# Mutations at the interface of a minibinder and dynein light chain

The binder covered a groove on dynein light chain, with a largely hydrophobic floor, an exposed beta-strand edge on each side and a charged helix along one rim. Nothing was measured in a lab: structures came from a prediction model, and its interface score decided each outcome.

Target sequence: MSKPPSKQHSSAISQPTISQFPQQLETTRQLHRMSERKAVIKNADMSEDMQQDAVDCSTQALEKFNVEKDIAAYIKKEFDKKYNPTWHCIVGRNFGSYVTHETKHFIYFYLGQVAILLFKSG

Starting binder: MKKYEIIIRKKSNGKELARLIVGADDDDFDKPIKKISVGGDYIRIEFDEDDISIATDDADITIREL

The predicted pose of the binder on its target:
């Protein structure tokens, strides 16, 4: 199951199994074998440089930690340091989000099959 | 039904920060919450094989089963 879609900050993709194309499976036939985690930005209100930082920081977190709690904490703390408090980070699977309050500092993306919501408030 | 809505709010003023729908894209999602852990700067909601972790400073959550 590997497809991060648009309306779908929640539909990710059902289910591999049987067959989902195109992007849904993200036809990742070959991708799956040689791949590595791809970042798919589902929604962002954030500068391009900051978006890249979010992806990079999250990649580092996933390399360093195996538990979502530690991953989320790492990302939030790094963004608080670099871009000032207060950031909030949610990491997990199988969630969609409705962020009805916009901020100029918001990104929702997948890194592999992990969904990451990162935003500043306050 | 075992889908959940999680509302994350800032404690100091009650402002909704985010709203999550767990299980929204998985009709087979039927995972009860196994554990909720709350620390000083995080909230972790554990399901059987997955969890959702929220790193924040001044927030709490409301969970509602859908």
């Amino acid at each position: 199951m590997s497809k991060p879609p648009s309306k779908q900050h929640s539909s990710a993709i059902s289910q591999p199994t049987i067959s989902q194309f195109p992007q849904q499976l993200e036809t990742t036939r070959q991708l799956h074998r040689m791949s590595e985690r791809k970042a798919v930005i589902k929604n962002a209100d954030m500068s391009e440089d900051m978006q890249q930082d979010a992806v990079d920081c999250s990649t580092q977190a996933l390399e360093k930690f195996n538990v979502e709690k530690d991953i989320a904490a790492y990302i939030k703390k790094e963004f608080d340091k670099k871009y000032n408090p207060t950031w909030h980070c949610i990491v997990g699977r199988n969630f969609g989000s409705y962020v009805t309050h916009e901020t100029k500092h918001f990104i929702y993306f997948y890194l592999g099959q992990v969904a990451i919501l990162l935003f500043k408030s306050g | 039904m075992k889908k959940y809505e999680i509302i994350i709010r800032k404690k100091s003023n009650g402002k909704e920060l985010a709203r999550l729908i767990v299980g929204a894209d998985d009709d087979d999602f039927d995972k009860p919450i196994k554990k909720i852990s709350v620390g000083g700067d995080y909230i972790r909601i554990e399901f059987d094989e997955d969890d959702i972790s929220i790193a924040t400073d001044d927030a709490d959550i409301t969970i509602r089963e859908l």

Below, residues numbered up to 66 are the binder's, and higher numbers are the target's. In the starting model, binder strand 2 paired with the target backbone at Gly96 and Tyr98, and strand 5 paired at Cys89 and Val91. Their side chains covered His88, Ile90, Phe95 and Phe119, while the target helix presented Glu68, Lys69 and Lys76.

Each mutant was built on the best design so far and compared with it. Mutations were carried forward only where stated.

## R19M/V22W

In strand 2, Arg19 made a backbone hydrogen bond to target Tyr98, and Val22 grazed Asn94 and Phe95. The mutant was far inferior by the score. Met19 kept the bond and packed against Tyr98, while Trp22 lay against Asn94 and Phe95. These added contacts did not explain the loss.

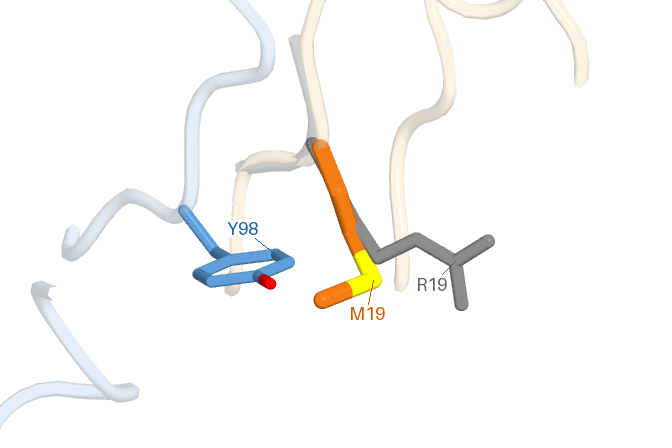
R19M beside target Tyr98, with the old side chain gray, the new one orange and the target blue. Here and below, any dashes link polar atoms that lie close in one sampled model; the description keeps to bonds found in a majority of the models.

## V22Q/D51H

Val22 sat at the fringe of the interface, and Asp51 in strand 5 lay against the like-charged target Glu68. A much weaker binder was predicted. Gln22 found no steady partner, His51 only brushed the target, and the Gly23 backbone bond to Asn94 disappeared. Either mutation may have loosened this end of the groove.

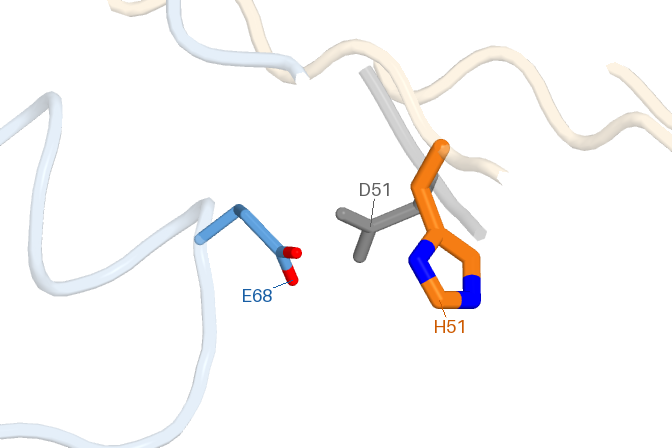
D51H next to target Glu68.

## F29I/D51Y/I54L

Loop residue Phe29 rested on target Asn94, while in strand 5 Asp51 met Glu68 and Ile54 met Ile90. By the score, this mutant was greatly inferior. Tyr51 gained packing and a backbone bond to Arg93, and Leu54 still reached Ile90, but Ile29 lost Asn94 and Leu20 lost Phe95. The lost packing may have outweighed the gains.

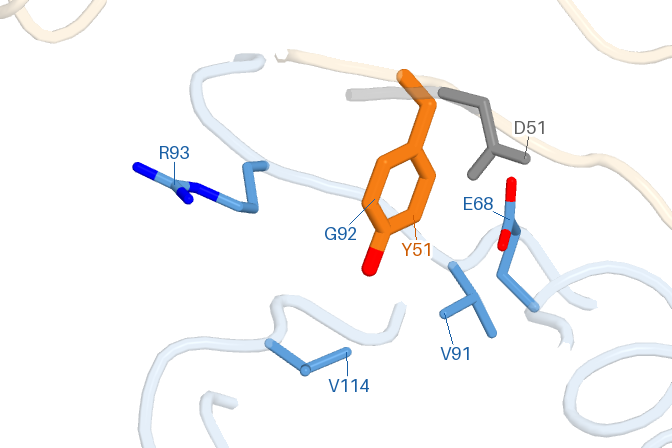
D51Y among target Glu68, Val91, Gly92 and Arg93.

## E16D/L17Y

Glu16 skimmed target Thr100 from a loop, and Leu17 in strand 2 covered His88 and Phe119. Predicted binding was about the same. Tyr17 retained both partners and added a backbone bond to Thr100, suggesting that this site had room for an aromatic ring.

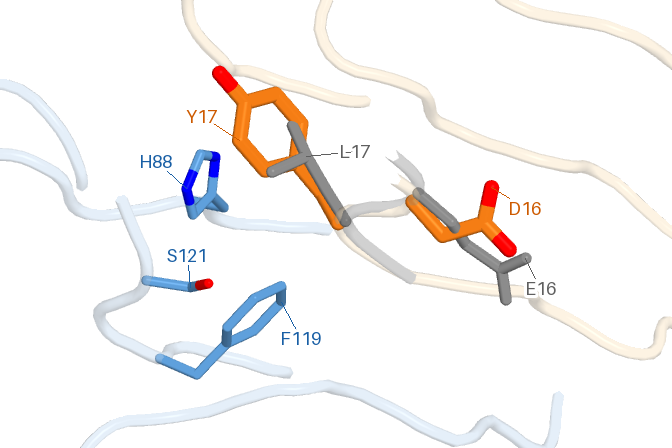
L17Y/E16D near target His88, Phe119 and Ser121, with the old binder laid onto the new pose.

## P32S/R44Y/D51E

Pro32 had no steady target contact, Arg44 in strand 4 grazed Val67, and Asp51 adjoined Glu68. The score was essentially unchanged. Neither Ser32 nor Tyr44 engaged the target, and Glu51 kept both the packing and the like-charge pairing, so the interface chemistry probably changed little.

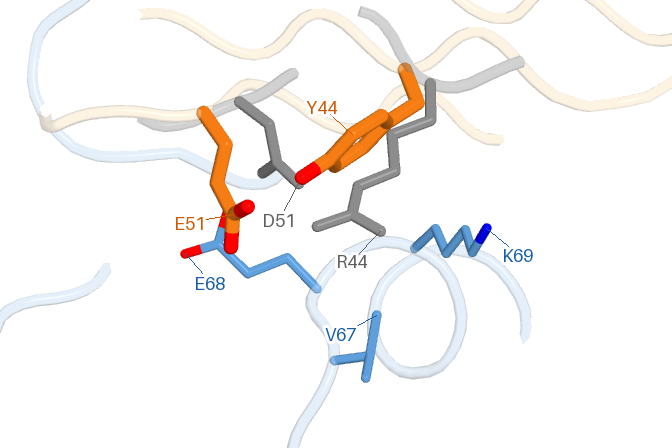
D51E/R44Y beside target Val67, Glu68 and Lys69.

## K15L/D41N

Two loop residues, Lys15 and Asp41, lightly touched target Ser121 and Lys77, respectively. The mutant was expected to bind about equally well. Both replacements stayed just as peripheral, which suggested that neither original charge contributed much.

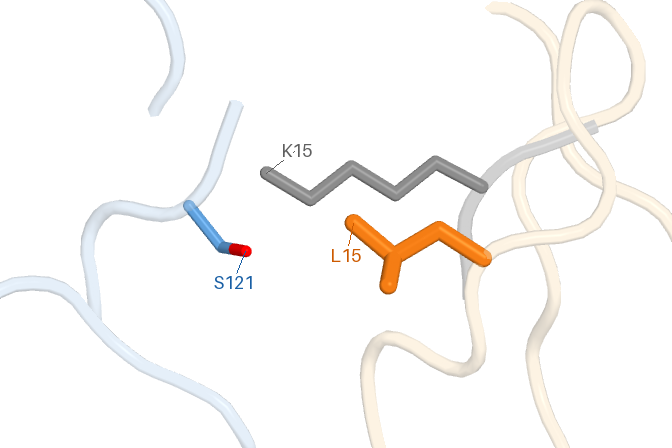
K15L near target Ser121.

## E16R/I54L

Glu16 made only glancing contact with target Thr100, whereas Ile54 sat on Ile90 in the groove floor. The result was far inferior by the score. Leu54 still met Ile90, but the binder shifted, and Leu17 came off His88 and Phe119. Leucine may have suited the strand less well than beta-branched isoleucine, although the charge reversal at position 16 could also have been responsible.

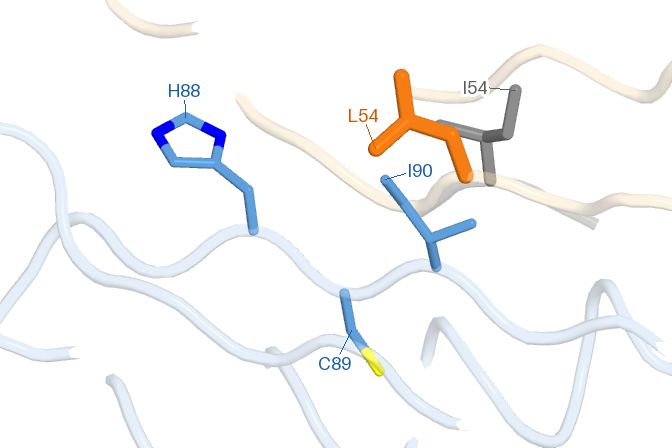
I54L against target His88, Cys89 and Ile90.

## E16Q/D25E

Of these two loop acids, Glu16 brushed target Thr100 and Asp25 had no steady partner. The mutant scored about level with the best design so far. The longer Glu25 reached Tyr110 with a hydrogen bond, perhaps worth little because water competes for such bonds at an exposed edge.

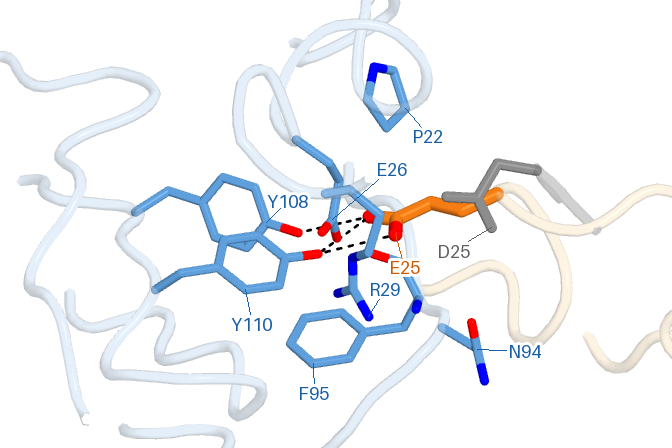
D25E near target Asn94, Phe95, Tyr108 and Tyr110, with the old binder laid onto the new pose.

## L17V/I52V/D57I

Leu17 covered target His88 and Phe119, Ile52 in strand 5 leaned on Phe95, and loop residue Asp57 formed a salt bridge with Lys76. Binding was predicted to be much weaker. Val17 no longer reached Phe119, Val52 only grazed Phe95, and Ile57 could not form the bridge. Shorter side chains probably left the floor underfilled, though that cost could not be separated from the lost charge.

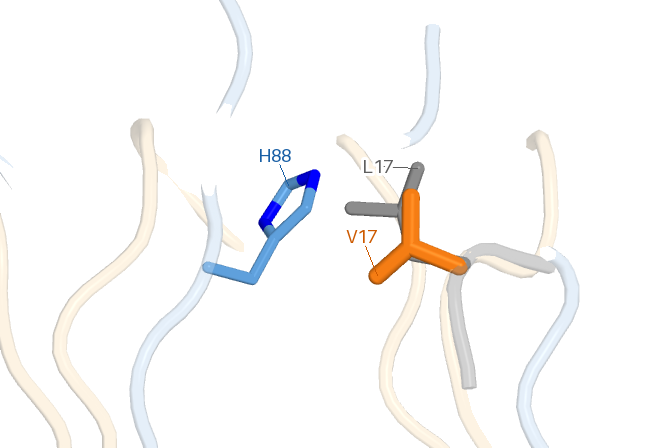
L17V beside target His88, with the old binder laid onto the new pose.

## K10N/I54K

Lys10 in strand 1 just reached target Gly122, and Ile54 packed against Ile90. This mutant was far inferior by the score, and the model could not place it reliably. A likely cause was the charged lysine facing a hydrophobic floor, though K10N was not tested alone.

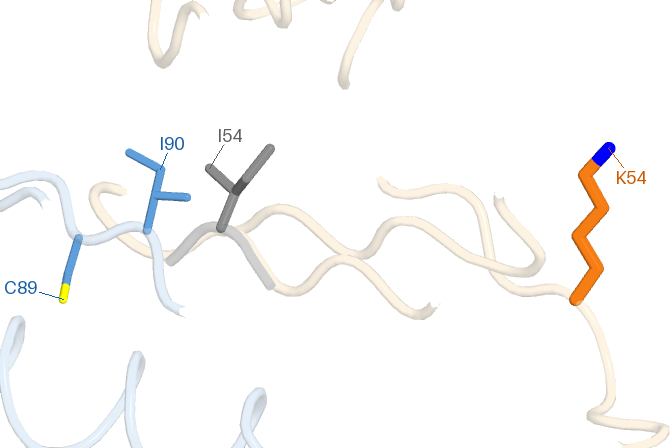
I54K near target Cys89 and Ile90, with the mutant laid onto the earlier design's pose.

## I6L/D51E

Ile6 in strand 1 made no steady target contact, and Asp51 lay against Glu68. The mutant was superior by the score, and both mutations were carried forward. Leu6 stayed off the target, Glu51 remained beside Glu68, and Ile8 lost its packing on Ile90, so the contacts did not explain the gain. D51E had also appeared in a neutral mutant, which left the credit uncertain.

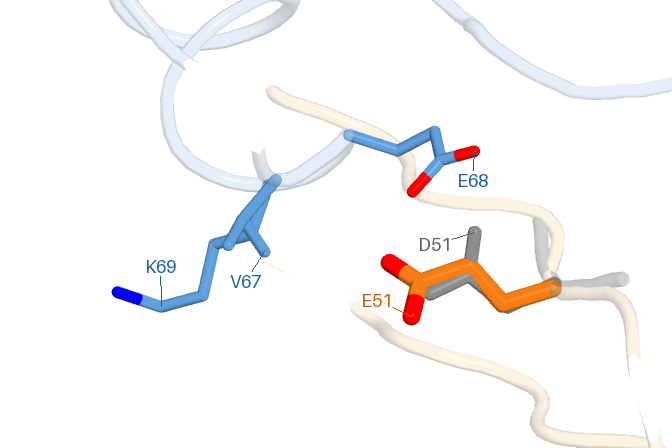
D51E beside target Val67, Glu68 and Lys69, with the old binder laid onto the new pose.

## R44K/A55T

Arg44 skimmed target Val67, while Ala55 in strand 5 tucked against Ala72 and Lys76 and bonded to the Cys89 backbone. The mutant was expected to be a far weaker binder. Thr55 kept the bond but traded Lys76 for Ala73, the binder moved, and Arg19 lost its backbone bond to Tyr98. Threonine's branch may have been too bulky for the space beside the helix.

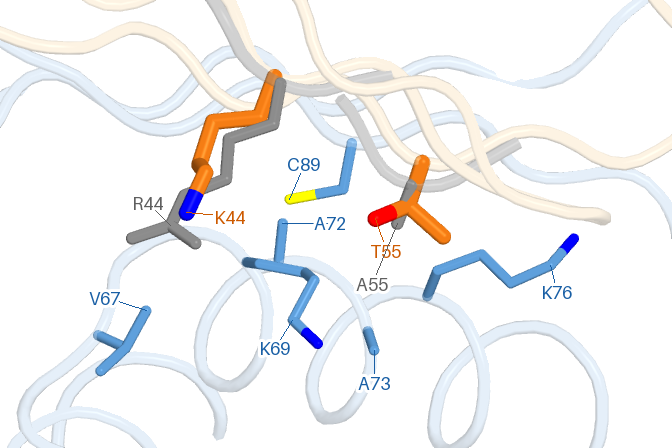
A55T/R44K with target Val67, Ala72, Ala73, Lys76 and Cys89.

## L17I/I36V

In the best design so far, Leu17 packed only against target His88, and Ile36 in strand 3 had no steady target contact. A stronger binder was predicted, and both mutations were kept. Ile17 covered His88 and Phe119, while Ala18 gave up Phe119. Isoleucine's shape and preference for strands may have helped, as might an indirect effect of Val36.

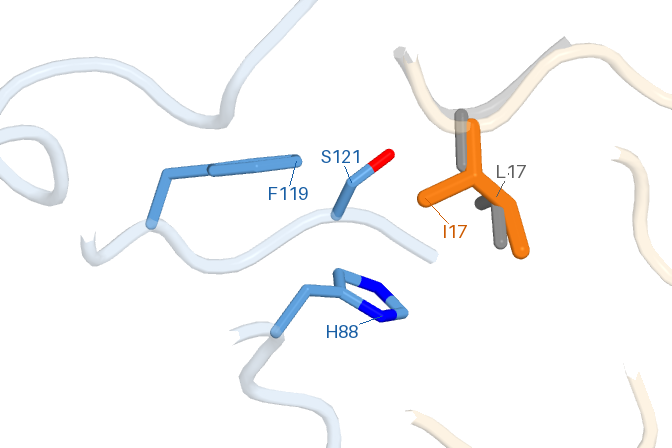
L17I against target His88, Phe119 and Ser121.

## I17L/A24P/V36I

This mutant reversed the previous two mutations and put proline in a loop. Of the old residues, only Ile17 engaged the target, at His88 and Phe119. It was inferior by the score. Leu17 gained a backbone bond to Thr100 but lost Phe119, and Gly23 lost its bond to Asn94. This was consistent with a preference for isoleucine, although Pro24 may have disturbed the neighboring backbone.

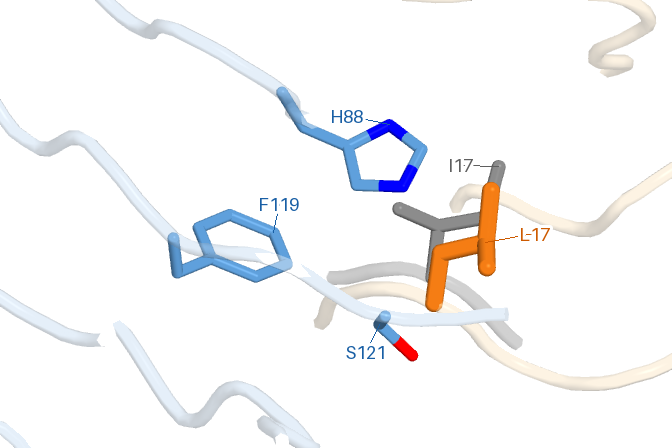
I17L beside target His88, Phe119 and Ser121.

## L20Q/E51V

Leu20 in strand 2 rested on target Ile90 and Ser97, while Glu51 touched Glu68 and hydrogen-bonded to the Lys69 backbone. The prediction was for much weaker binding, and no dependable placement emerged. A polar amide on the hydrophobic floor was a plausible cause, with valine possibly adding to the damage.

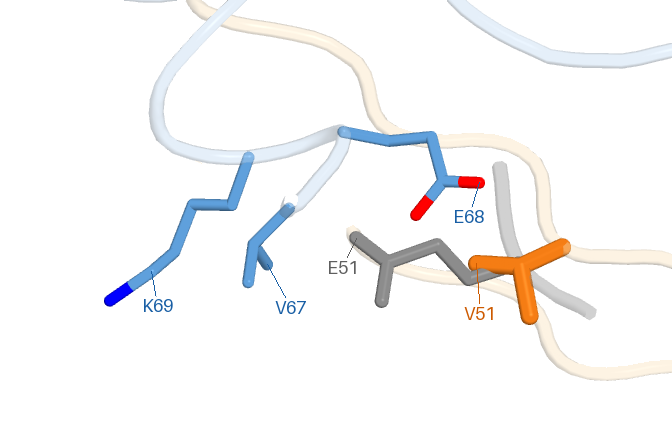
E51V near target Val67, Glu68 and Lys69.

## A18V/D27P/D58N

Ala18 in strand 2 only brushed target Ile90, Tyr98, Val99 and Phe119, and neither loop aspartate had a steady partner. Superior by the score, this mutant became the best design so far. Val18 packed against Val99 and Phe119, and Lys10 gained a hydrogen bond to the Gly122 backbone. Valine probably filled spare space, though Pro27 and Asn58 could have helped without touching the target.

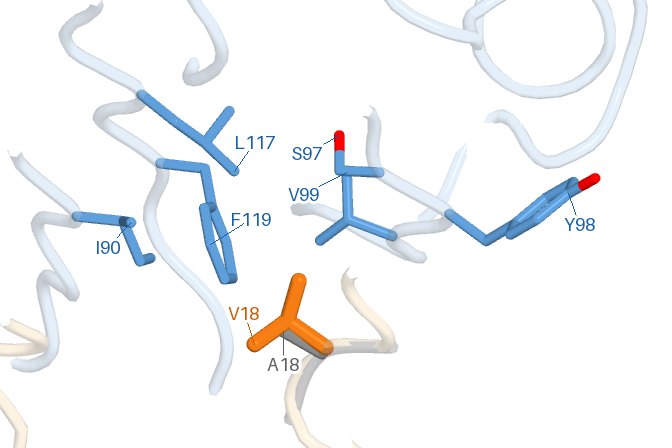
A18V among target Ile90, Tyr98, Val99, Leu117 and Phe119.

## R44M/E51A

Arg44 now leaned on target Lys69, and Glu51 bonded to that residue's backbone while adjoining Glu68. Expected binding hardly changed. Met44 and Ala51 made only light contact. Relief of charge repulsion may have offset the lost interactions, or those interactions may have mattered little.

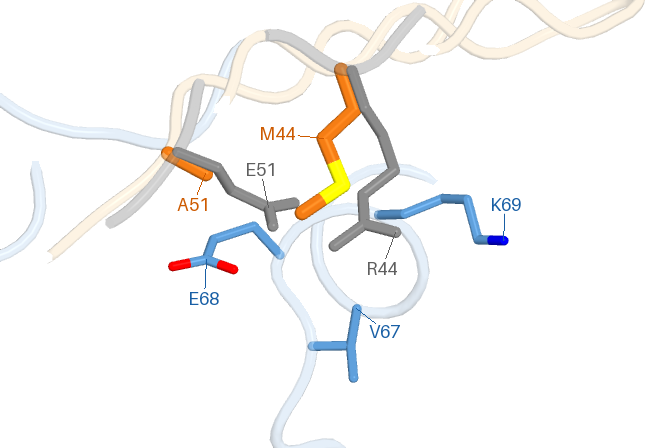
E51A/R44M beside target Val67, Glu68 and Lys69.

## I6L/L17I/A18V/D27P/I36V/D51E/D58N

The best design overall carried these seven mutations. It was far superior to the start by the score, and its interface was confidently predicted.

Final binder: MKKYELIIRKKSNGKEIVRLIVGADDPDFDKPIKKVSVGGDYIRIEFDEDEISIATDNADITIREL

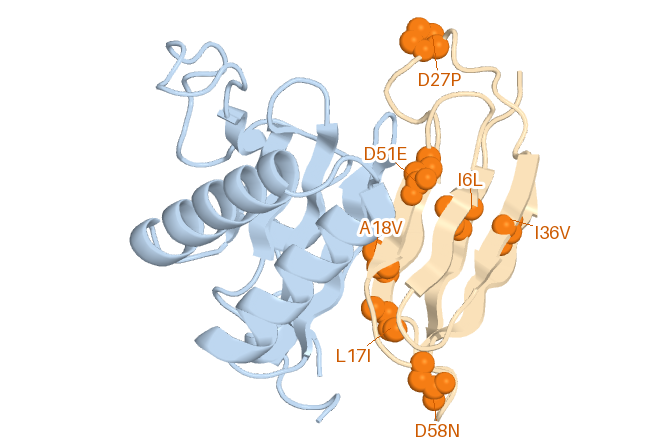
The final complex, with the target pale blue, the binder pale orange and side chains that differ from the start as orange spheres.

## What this target wants from a binder

The predictions favored two binder strands paired with the edges of the groove. Arg19, Ile21 and the following loop's Gly23 bonded to the target backbone at Tyr98, Gly96 and Asn94, while Ser53 and Ala55 bonded to Val91 and Cys89.

Between those edges, they favored branched hydrophobic side chains: Ile17 on His88 and Phe119, Val18 on Val99 and Phe119, Leu20 on Ile90 and Phe95, Ile52 on Phe95, and Ile54 on Ile90. Beside the helix, the best design kept a small Ala55 and an acidic Asp57 facing Lys76. Position 51 accepted aspartate, glutamate or alanine, and peripheral positions 15 and 41 tolerated losing their charges.

The predictions argued against polar or charged residues at 20 and 54, leucine at 54, shortening 17 and 52, and extra bulk at 55. Replacing Val22, or placing histidine, tyrosine or valine at 51, also accompanied large losses. Every mutant combined several mutations, so each preference remained an inference. Overall, close hydrophobic fit with intact backbone pairing appeared to matter more than extra contacts at the rim.